The target is a DUF7344 domain-containing protein from Haladaptatus halobius.

Target sequence: MTLCKHTTHDIPVDALMKVLTDPCRRTVLSYLRTKDTDIAILDELAGYVQNNVEAIRSHYQAQIVLVHQHLPALADHRLIEYDTRHQTIRYRESTVGEAFLKVTAQGE

Starting nanobody binder, numbered sequentially along the chain: QVQLQESGGGLVQAGGSLRLSCTTSGLNPFDYSLSWFRQAPGEEREFVGAILRSGGSTDYADSVKGRFTISRDNAKNTFYLQMNSLKTEDTAVYYCAALNLNRLGSPNPYRYWGQGTQVTVSS

A model of the two together, with the target as the first chain:
Amino acid sequence: MTLCKHTTHDIPVDALMKVLTDPCRRTVLSYLRTKDTDIAILDELAGYVQNNVEAIRSHYQAQIVLVHQHLPALADHRLIEYDTRHQTIRYRESTVGEAFLKVTAQGE
Amino acid sequence: QVQLQESGGGLVQAGGSLRLSCTTSGLNPFDYSLSWFRQAPGEEREFVGAILRSGGSTDYADSVKGRFTISRDNAKNTFYLQMNSLKTEDTAVYYCAALNLNRLGSPNPYRYWGQGTQVTVSS
């Protein structure tokens, strides 16, 4: 069994689970995780979220909730890096986050 | 300098109505979207609704659709949330928010929050 060689991202599991109960946040991470690159721009994320999250009714609403709410929450828990100057989003792989996303993807 | 100030919060009985106001200054209404969010105790802020830049269309969260109405009076630089048929689960601090989608990626501030106003719905 290979132990994690390093990580400074020591995220409490309970906090992580609470953050990831939101389907919009799971959808964002699933998208970023499956790309050929780990970087996306806001506009492509908003389009994906609009098409894949039932509660999001428009591209405009998607941008509003991503910028005000979901991207900051994901960045605060170090699940992504959000560069607000360039409006780019980078996935940050974590052992707990990957396990959670695999379980929820199986249920879909 | 952009400033947002909410008012109109208070205590109201379930089934009642309340109108919140958000006075804005320093905003060009063609540059900013205006929205309401709310935060119940122990919960994260959640989207309530927004008025689109054009002022003709609004989006609402499913939990408030049909009960809440967003409007604005540009002459007064004021943005409203009319809340009808209030439920105890509507109890929260309500925040006015502004977002300049044309300035994303700019070094200038592109998003703002008001201070919040408490709404308490008693049964």

Every structure and outcome here is computed rather than measured, and comes from comparing predicted interfaces.

Q: What happens with A50S, at a binder CDR2 alanine that only grazes target I64?

A: The edit is predicted to destabilize the complex, and the variant cannot be placed reliably. A hydroxyl may be unwelcome beside the nonpolar isoleucine. The starting design remains the parent sequence, the best so far and the basis for the next variant.

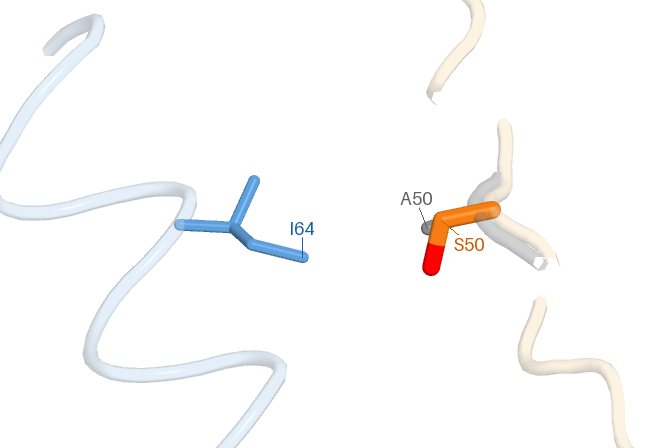
A50S beside target I64, overlaid on the parent's pose, with the old side chain gray, the new one orange and target residues blue. Each close-up shows one of several predicted models, with close polar atoms joined by dashes; the text counts only contacts that most of the models share.

Q: Binder D59 in CDR2 hydrogen-bonds to target S58, and Y112 in CDR3 brushes target H68. What does D59K/Y112S do?

A: Predicted affinity falls sharply, with no dependable pose. Lysine reverses the charge near target R57 and serine removes an aromatic ring, so either could be responsible. Neither edit is kept.

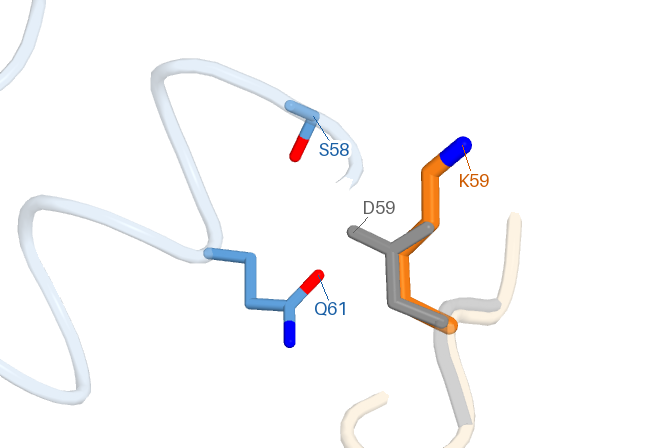
D59K near target S58 and Q61, overlaid on the parent's pose.

Q: D59L/G105W replaces the same aspartate and a CDR3 glycine whose backbone hydrogen-bonds to that of target T84. How does it fare?

A: The pair is computed to be strongly unfavorable and is dropped. The binding geometry is uncertain, but leucine cannot hydrogen-bond through its side chain, and tryptophan may crowd the close backbone approach.

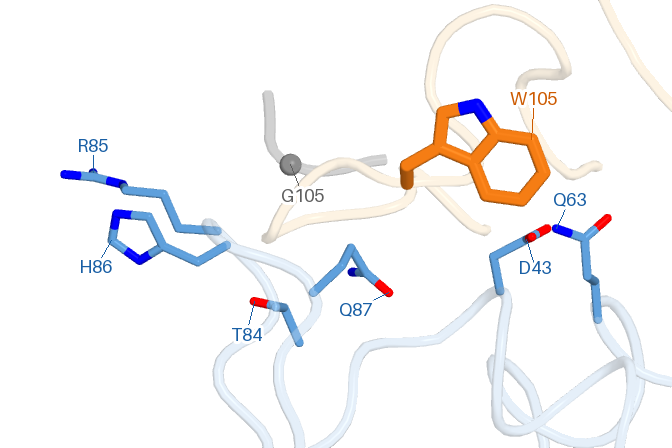
G105W overlaid on the parent's pose, with target D43, Q63 and T84 through Q87.

Q: What about D59N alone, which turns the binder's partner for target S58 into an amide?

A: The modelled interaction gets much weaker and no clear pose emerges, so D59 stays. Asparagine is similar in size and can still hydrogen-bond, which suggests that the negative charge matters, perhaps because target R57 is nearby.

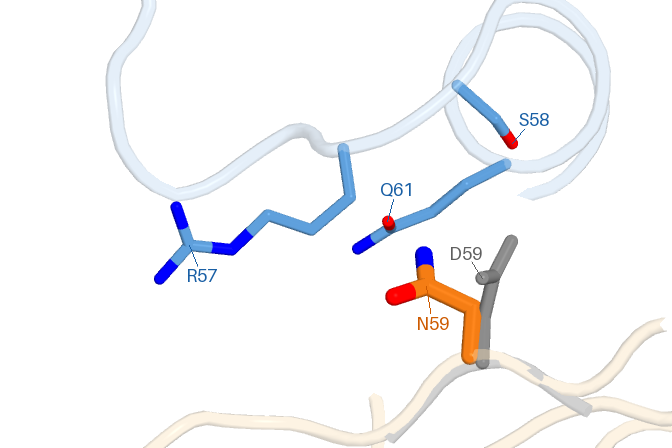
D59N overlaid on the parent's pose, with target R57, S58 and Q61.

Q: Binder S33 in CDR1 rests against target Y60, while Y112 lightly meets target H68. What follows from S33L/Y112Q?

A: This variant is predicted to destabilize the complex greatly and is set aside, its placement unresolved. Leucine may be too large, or the tyrosine may support CDR3, but the effects cannot be separated.

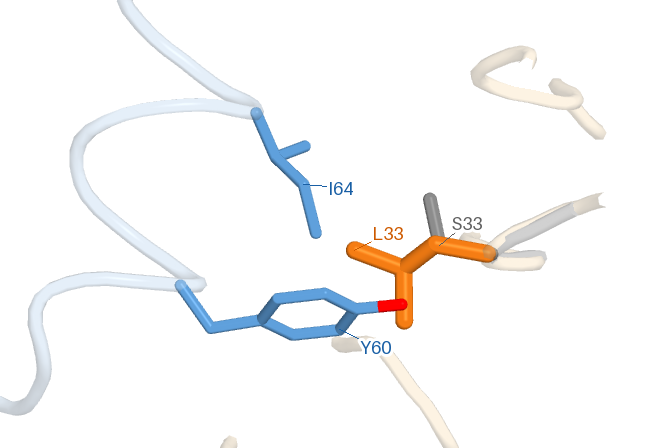
S33L near target Y60 and I64, overlaid on the parent's pose.

Q: Binder S35 in CDR1 skims target I64 and H68, and L99 in CDR3 lies against target I64, V67 and H68. What does S35V/L99E bring?

A: Predicted affinity falls, and the parent sequence stands. No trustworthy pose is found. Burying glutamate on a largely nonpolar patch is a plausible cost, though the valine may contribute.

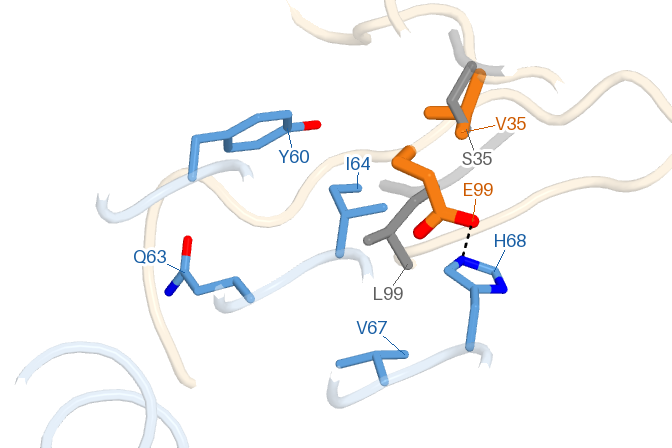
S35V/L99E with target Y60, Q63, I64, V67 and H68.

Q: Does P29F matter, at a CDR1 proline with no lasting contact with the target?

A: It is predicted to stabilize the complex and enters the parent sequence. The phenylalanine makes no lasting contact either, but a backbone hydrogen bond appears between binder I51 and target Y60. The effect seems indirect, possibly through a change in loop shape.

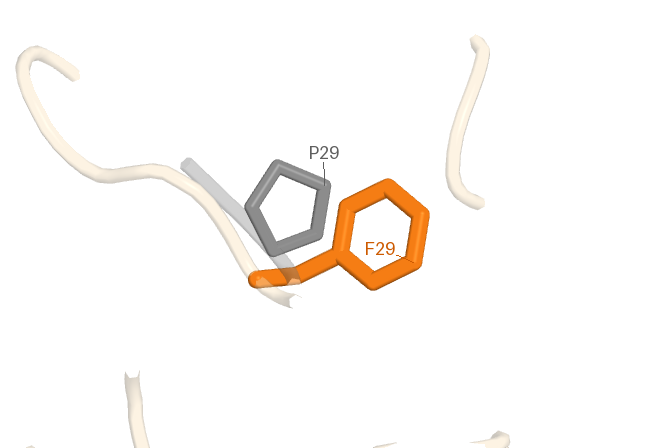
P29F, with no target residue close enough to draw.

Q: Binder L52 in CDR2 leans on target Y60. R111 in CDR3 hydrogen-bonds to the backbone of target V67 and touches target P72. What comes of L52Y/R111G?

A: The modelled interaction weakens greatly, leaving no reliable pose, and the variant is discarded. Adding bulk in one loop while removing a contact in another may be too disruptive in this parent sequence.

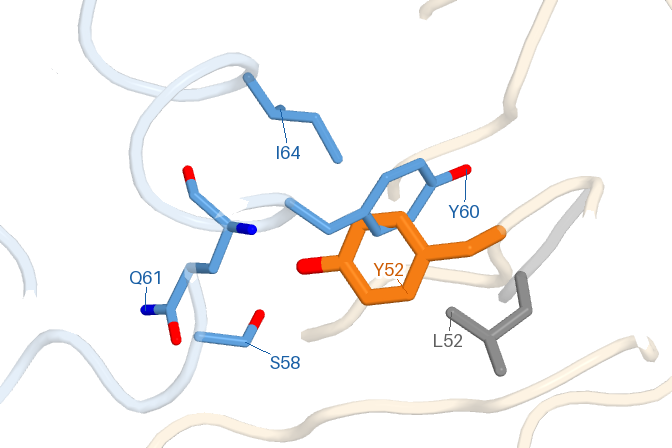
L52Y overlaid on the parent's pose, with target S58, Y60, Q61 and I64.

Q: How does D59N/R111Q fare, neutralizing the binder's hydrogen-bond partners for target S58 and V67?

A: It is computed to be highly unfavorable, has no settled pose and is not kept. D59N had a similar effect alone, so little can be learned about the glutamine.

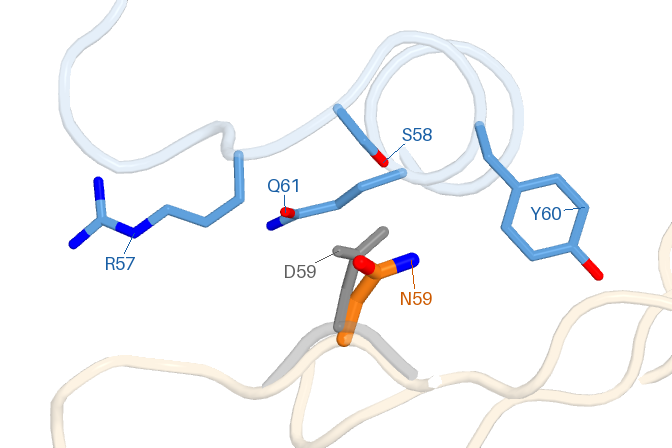
D59N overlaid on the parent's pose, with target R57, S58, Y60 and Q61.

Q: Binder P109 in CDR3 has no consistent target contact, whereas R111 reaches target V67 and P72. What does P109R/R111G do?

A: Predicted affinity rises, and both edits join the parent sequence. R109 hydrogen-bonds to the backbone of target Y82 and lies against target T84. G111 only brushes target H68, but binder Y110 gains a backbone hydrogen bond to that histidine and contact with target P72. The loop probably reseats, though neither edit can be credited alone.

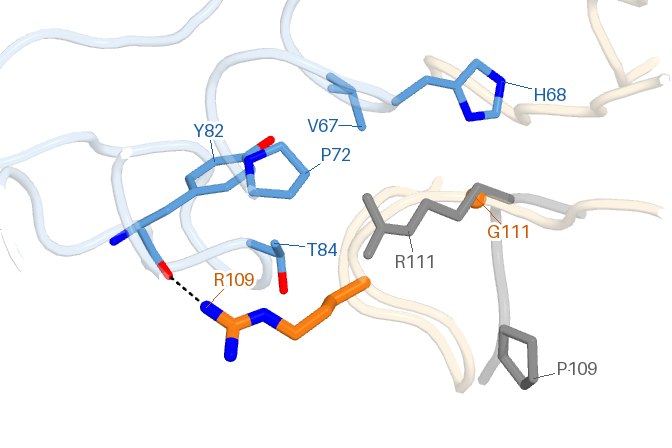
P109R/R111G with target V67, H68, P72, Y82 and T84.

Q: What is the effect of L52Y by itself, replacing the leucine against target Y60?

A: The modelled interaction gets weaker, so the leucine stays. Y52 touches target Y60 and I64 and hydrogen-bonds to the backbone of target Q61. However, binder S33, F37 and L104 lose contact with target Y60, V65 and V67, respectively. Here, fitting the ring seems to cost more than it gains.

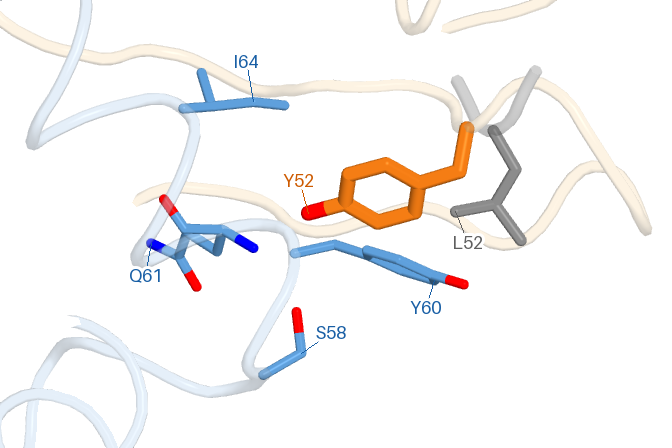
L52Y with target S58, Y60, Q61 and I64.

Q: L52Y/R103L again changes the neighbor of target Y60, along with a CDR3 arginine that has no regular target contact. What results?

A: Predicted affinity drops steeply, the pose is uncertain, and the pair is dropped. This is a larger fall than with L52Y alone, so R103L appears to add a cost that the contacts do not explain.

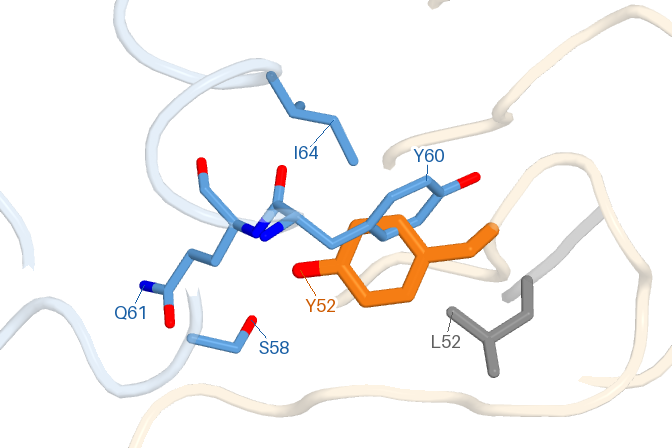
L52Y overlaid on the parent's pose, near target S58, Y60, Q61 and I64.

Q: Binder S33 now touches target Y60 and I64. What happens with S33G?

A: The edit is computed to be unfavorable and is not retained. Glycine makes no stable contact. Binder D59 and Y110 gain contacts with target Q61 and Q87, but binder F37, L104 and R109 each lose some packing. The serine may help seat this parent sequence.

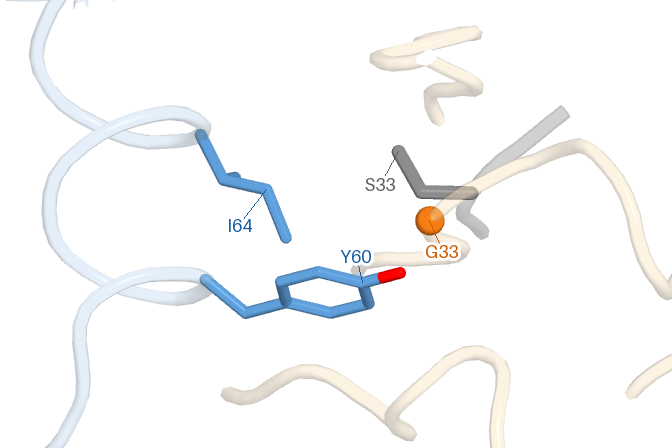
S33G with target Y60 and I64.

Q: Binder L99 sits against target V67 and H68, and G105 now just grazes target T84 and R85. How does L99K/G105A do?

A: It is predicted to destabilize the complex severely and is discarded without a credible pose. As with glutamate earlier, a charge at 99 may suit this patch poorly, although alanine could also strain the loop.

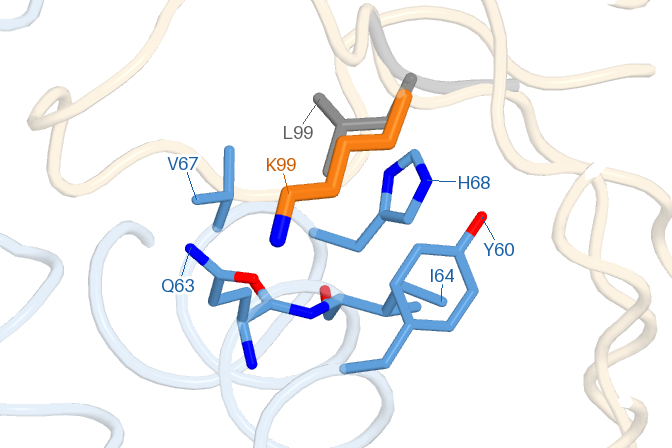
L99K overlaid on the parent's pose, with target Y60, Q63, I64, V67 and H68.

Q: Binder Y110 contacts target P72 and Y82 and makes a backbone hydrogen bond to target H68. What does Y110W change?

A: The modelled interaction gets stronger, and W110 is carried forward. It keeps those contacts and adds target V67 and L71, while binder L104 leaves target Q87. The broader ring probably covers this hydrophobic surface more fully.

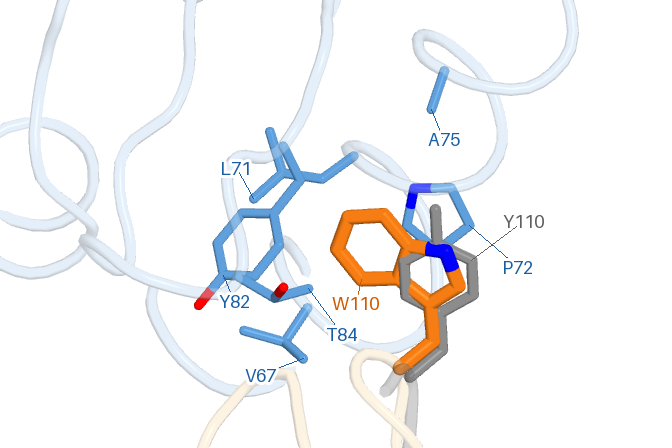
Y110W with target V67, L71, P72, A75, Y82 and T84.

Q: Binder L52 rests on target Y60, and L104 in CDR3 on target L42 and V67. What is the outcome of L52Y/L104R?

A: The pair is computed to be favorable and joins the parent sequence. Y52 keeps the contact with target Y60 and hydrogen-bonds to the backbone of target Q61. R104 lies along target R85 and bonds to its backbone. Binder G105 regains its backbone bond to target T84, L99 reaches target I64 and W110 reaches target A75, while binder S33 and L101 leave target Y60. Since L52Y was unfavorable earlier, R104, W110 or both may supply a setting that accommodates it.

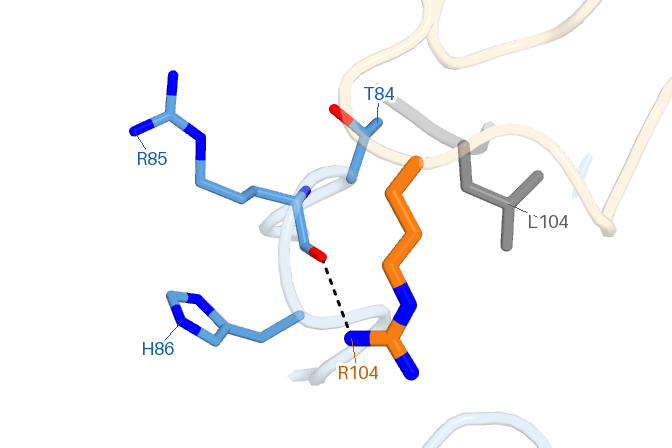
L104R with target T84, R85 and H86, the old binder overlaid on the new pose.

Q: Binder Y52 engages target Y60 and Q61, and W110 spans target V67, H68, L71, P72, A75 and Y82. What does Y52L/W110K do?

A: Predicted affinity falls a long way, and neither edit is kept. The binder shifts, L52 retains only target Y60, and K110 merely skims target T84. Despite new contacts elsewhere, binder L101 and G105 lose their backbone hydrogen bonds. Earlier parent sequences tolerated L52, so losing the aromatic anchor is the likelier cause.

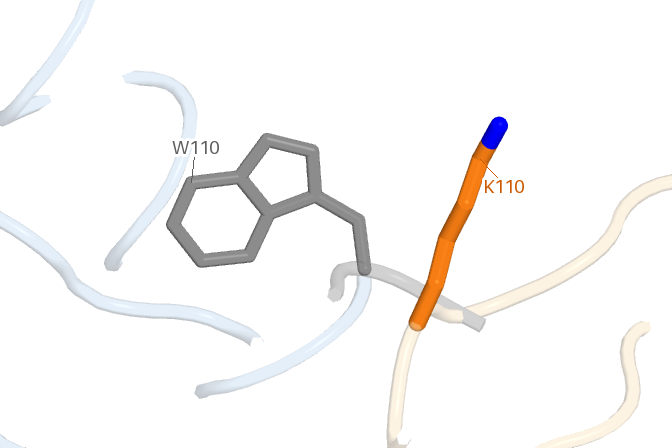
W110K, the old binder overlaid on the new pose, with no target residue close enough to draw.

Q: What about Y52I/L99H, which changes that tyrosine and the leucine lying on target I64, V67 and H68?

A: It is predicted to destabilize the complex, so the parent sequence is unchanged. I52 touches target Y60 without the bond to target Q61, and H99 keeps target V67 and H68 but loses I64. Binder S33, I51 and L101 gain contacts with target Y60, which apparently do not compensate.

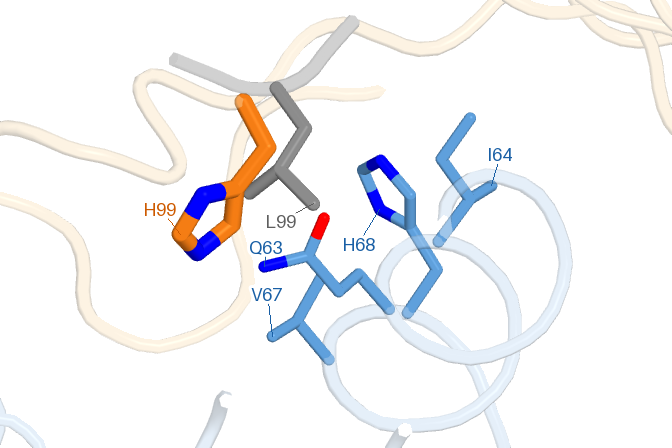
L99H with target Q63, I64, V67 and H68.

Q: In CDR3, binder L101 touches target L42 and Q63 and makes a backbone hydrogen bond to target Q87. R109 lies on target Y82 and T84, bonding to the former's backbone. How does L101R/R109V fare?

A: The modelled interaction becomes far weaker, and the variant is dropped. R101 turns to hydrogen-bond with target Y60, and V109 keeps the packing without the bond. Binder R103 gains a bond to target Q87, but R104 and G105 lose contacts with target R85 and T84. Together, the edits probably loosen CDR3.

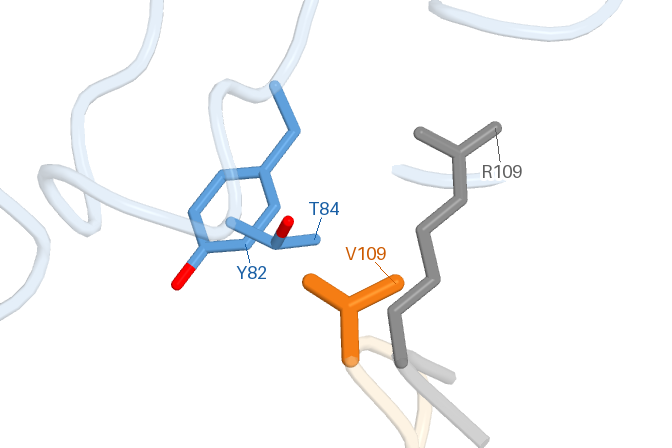
R109V with target Y82 and T84.

The best design carries P29F/L52Y/L104R/P109R/Y110W/R111G. Its predicted affinity is far above the starting design's, and its interface is modelled with confidence.

Final sequence: QVQLQESGGGLVQAGGSLRLSCTTSGLNFFDYSLSWFRQAPGEEREFVGAIYRSGGSTDYADSVKGRFTISRDNAKNTFYLQMNSLKTEDTAVYYCAALNLNRRGSPNRWGYWGQGTQVTVSS

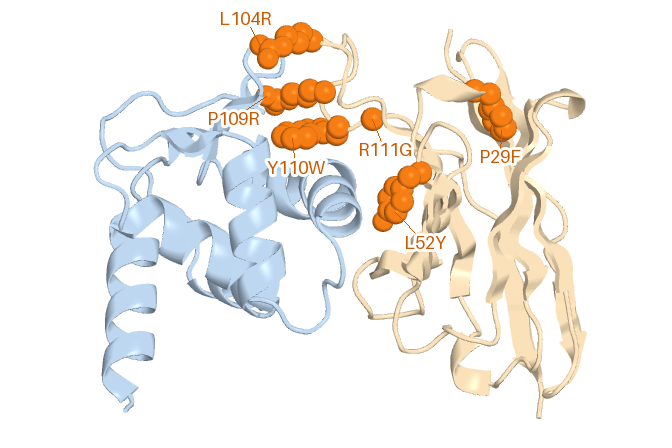
The final complex, with the target pale blue, the binder pale orange and side chains that differ from the start as orange spheres.

Against this target, the predictions favor nonpolar cover for the helical surface from Y60 to A75. Binder framework residues F37, F47 and W113 provide much of it, alongside leucines at 99 and 101 and a large aromatic at 110, where tryptophan does best.

Around that core, they favor polar partners: binder D59 for target S58, and salt bridges from binder E44 and D62 to target R25 and R57. Arginines at binder positions 104 and 109 reach the backbone of target R85 and Y82, with G105 bonding to target T84. Tyrosine at binder 52 helps only in combination, and the benefit of F29 seems indirect.

The clearest edits to avoid are removing the charge at binder 59, adding a hydroxyl at 50 and trimming 33 to glycine. Paired edits also caution against charge at 99 or 101, lysine at 110 and side chains at 105.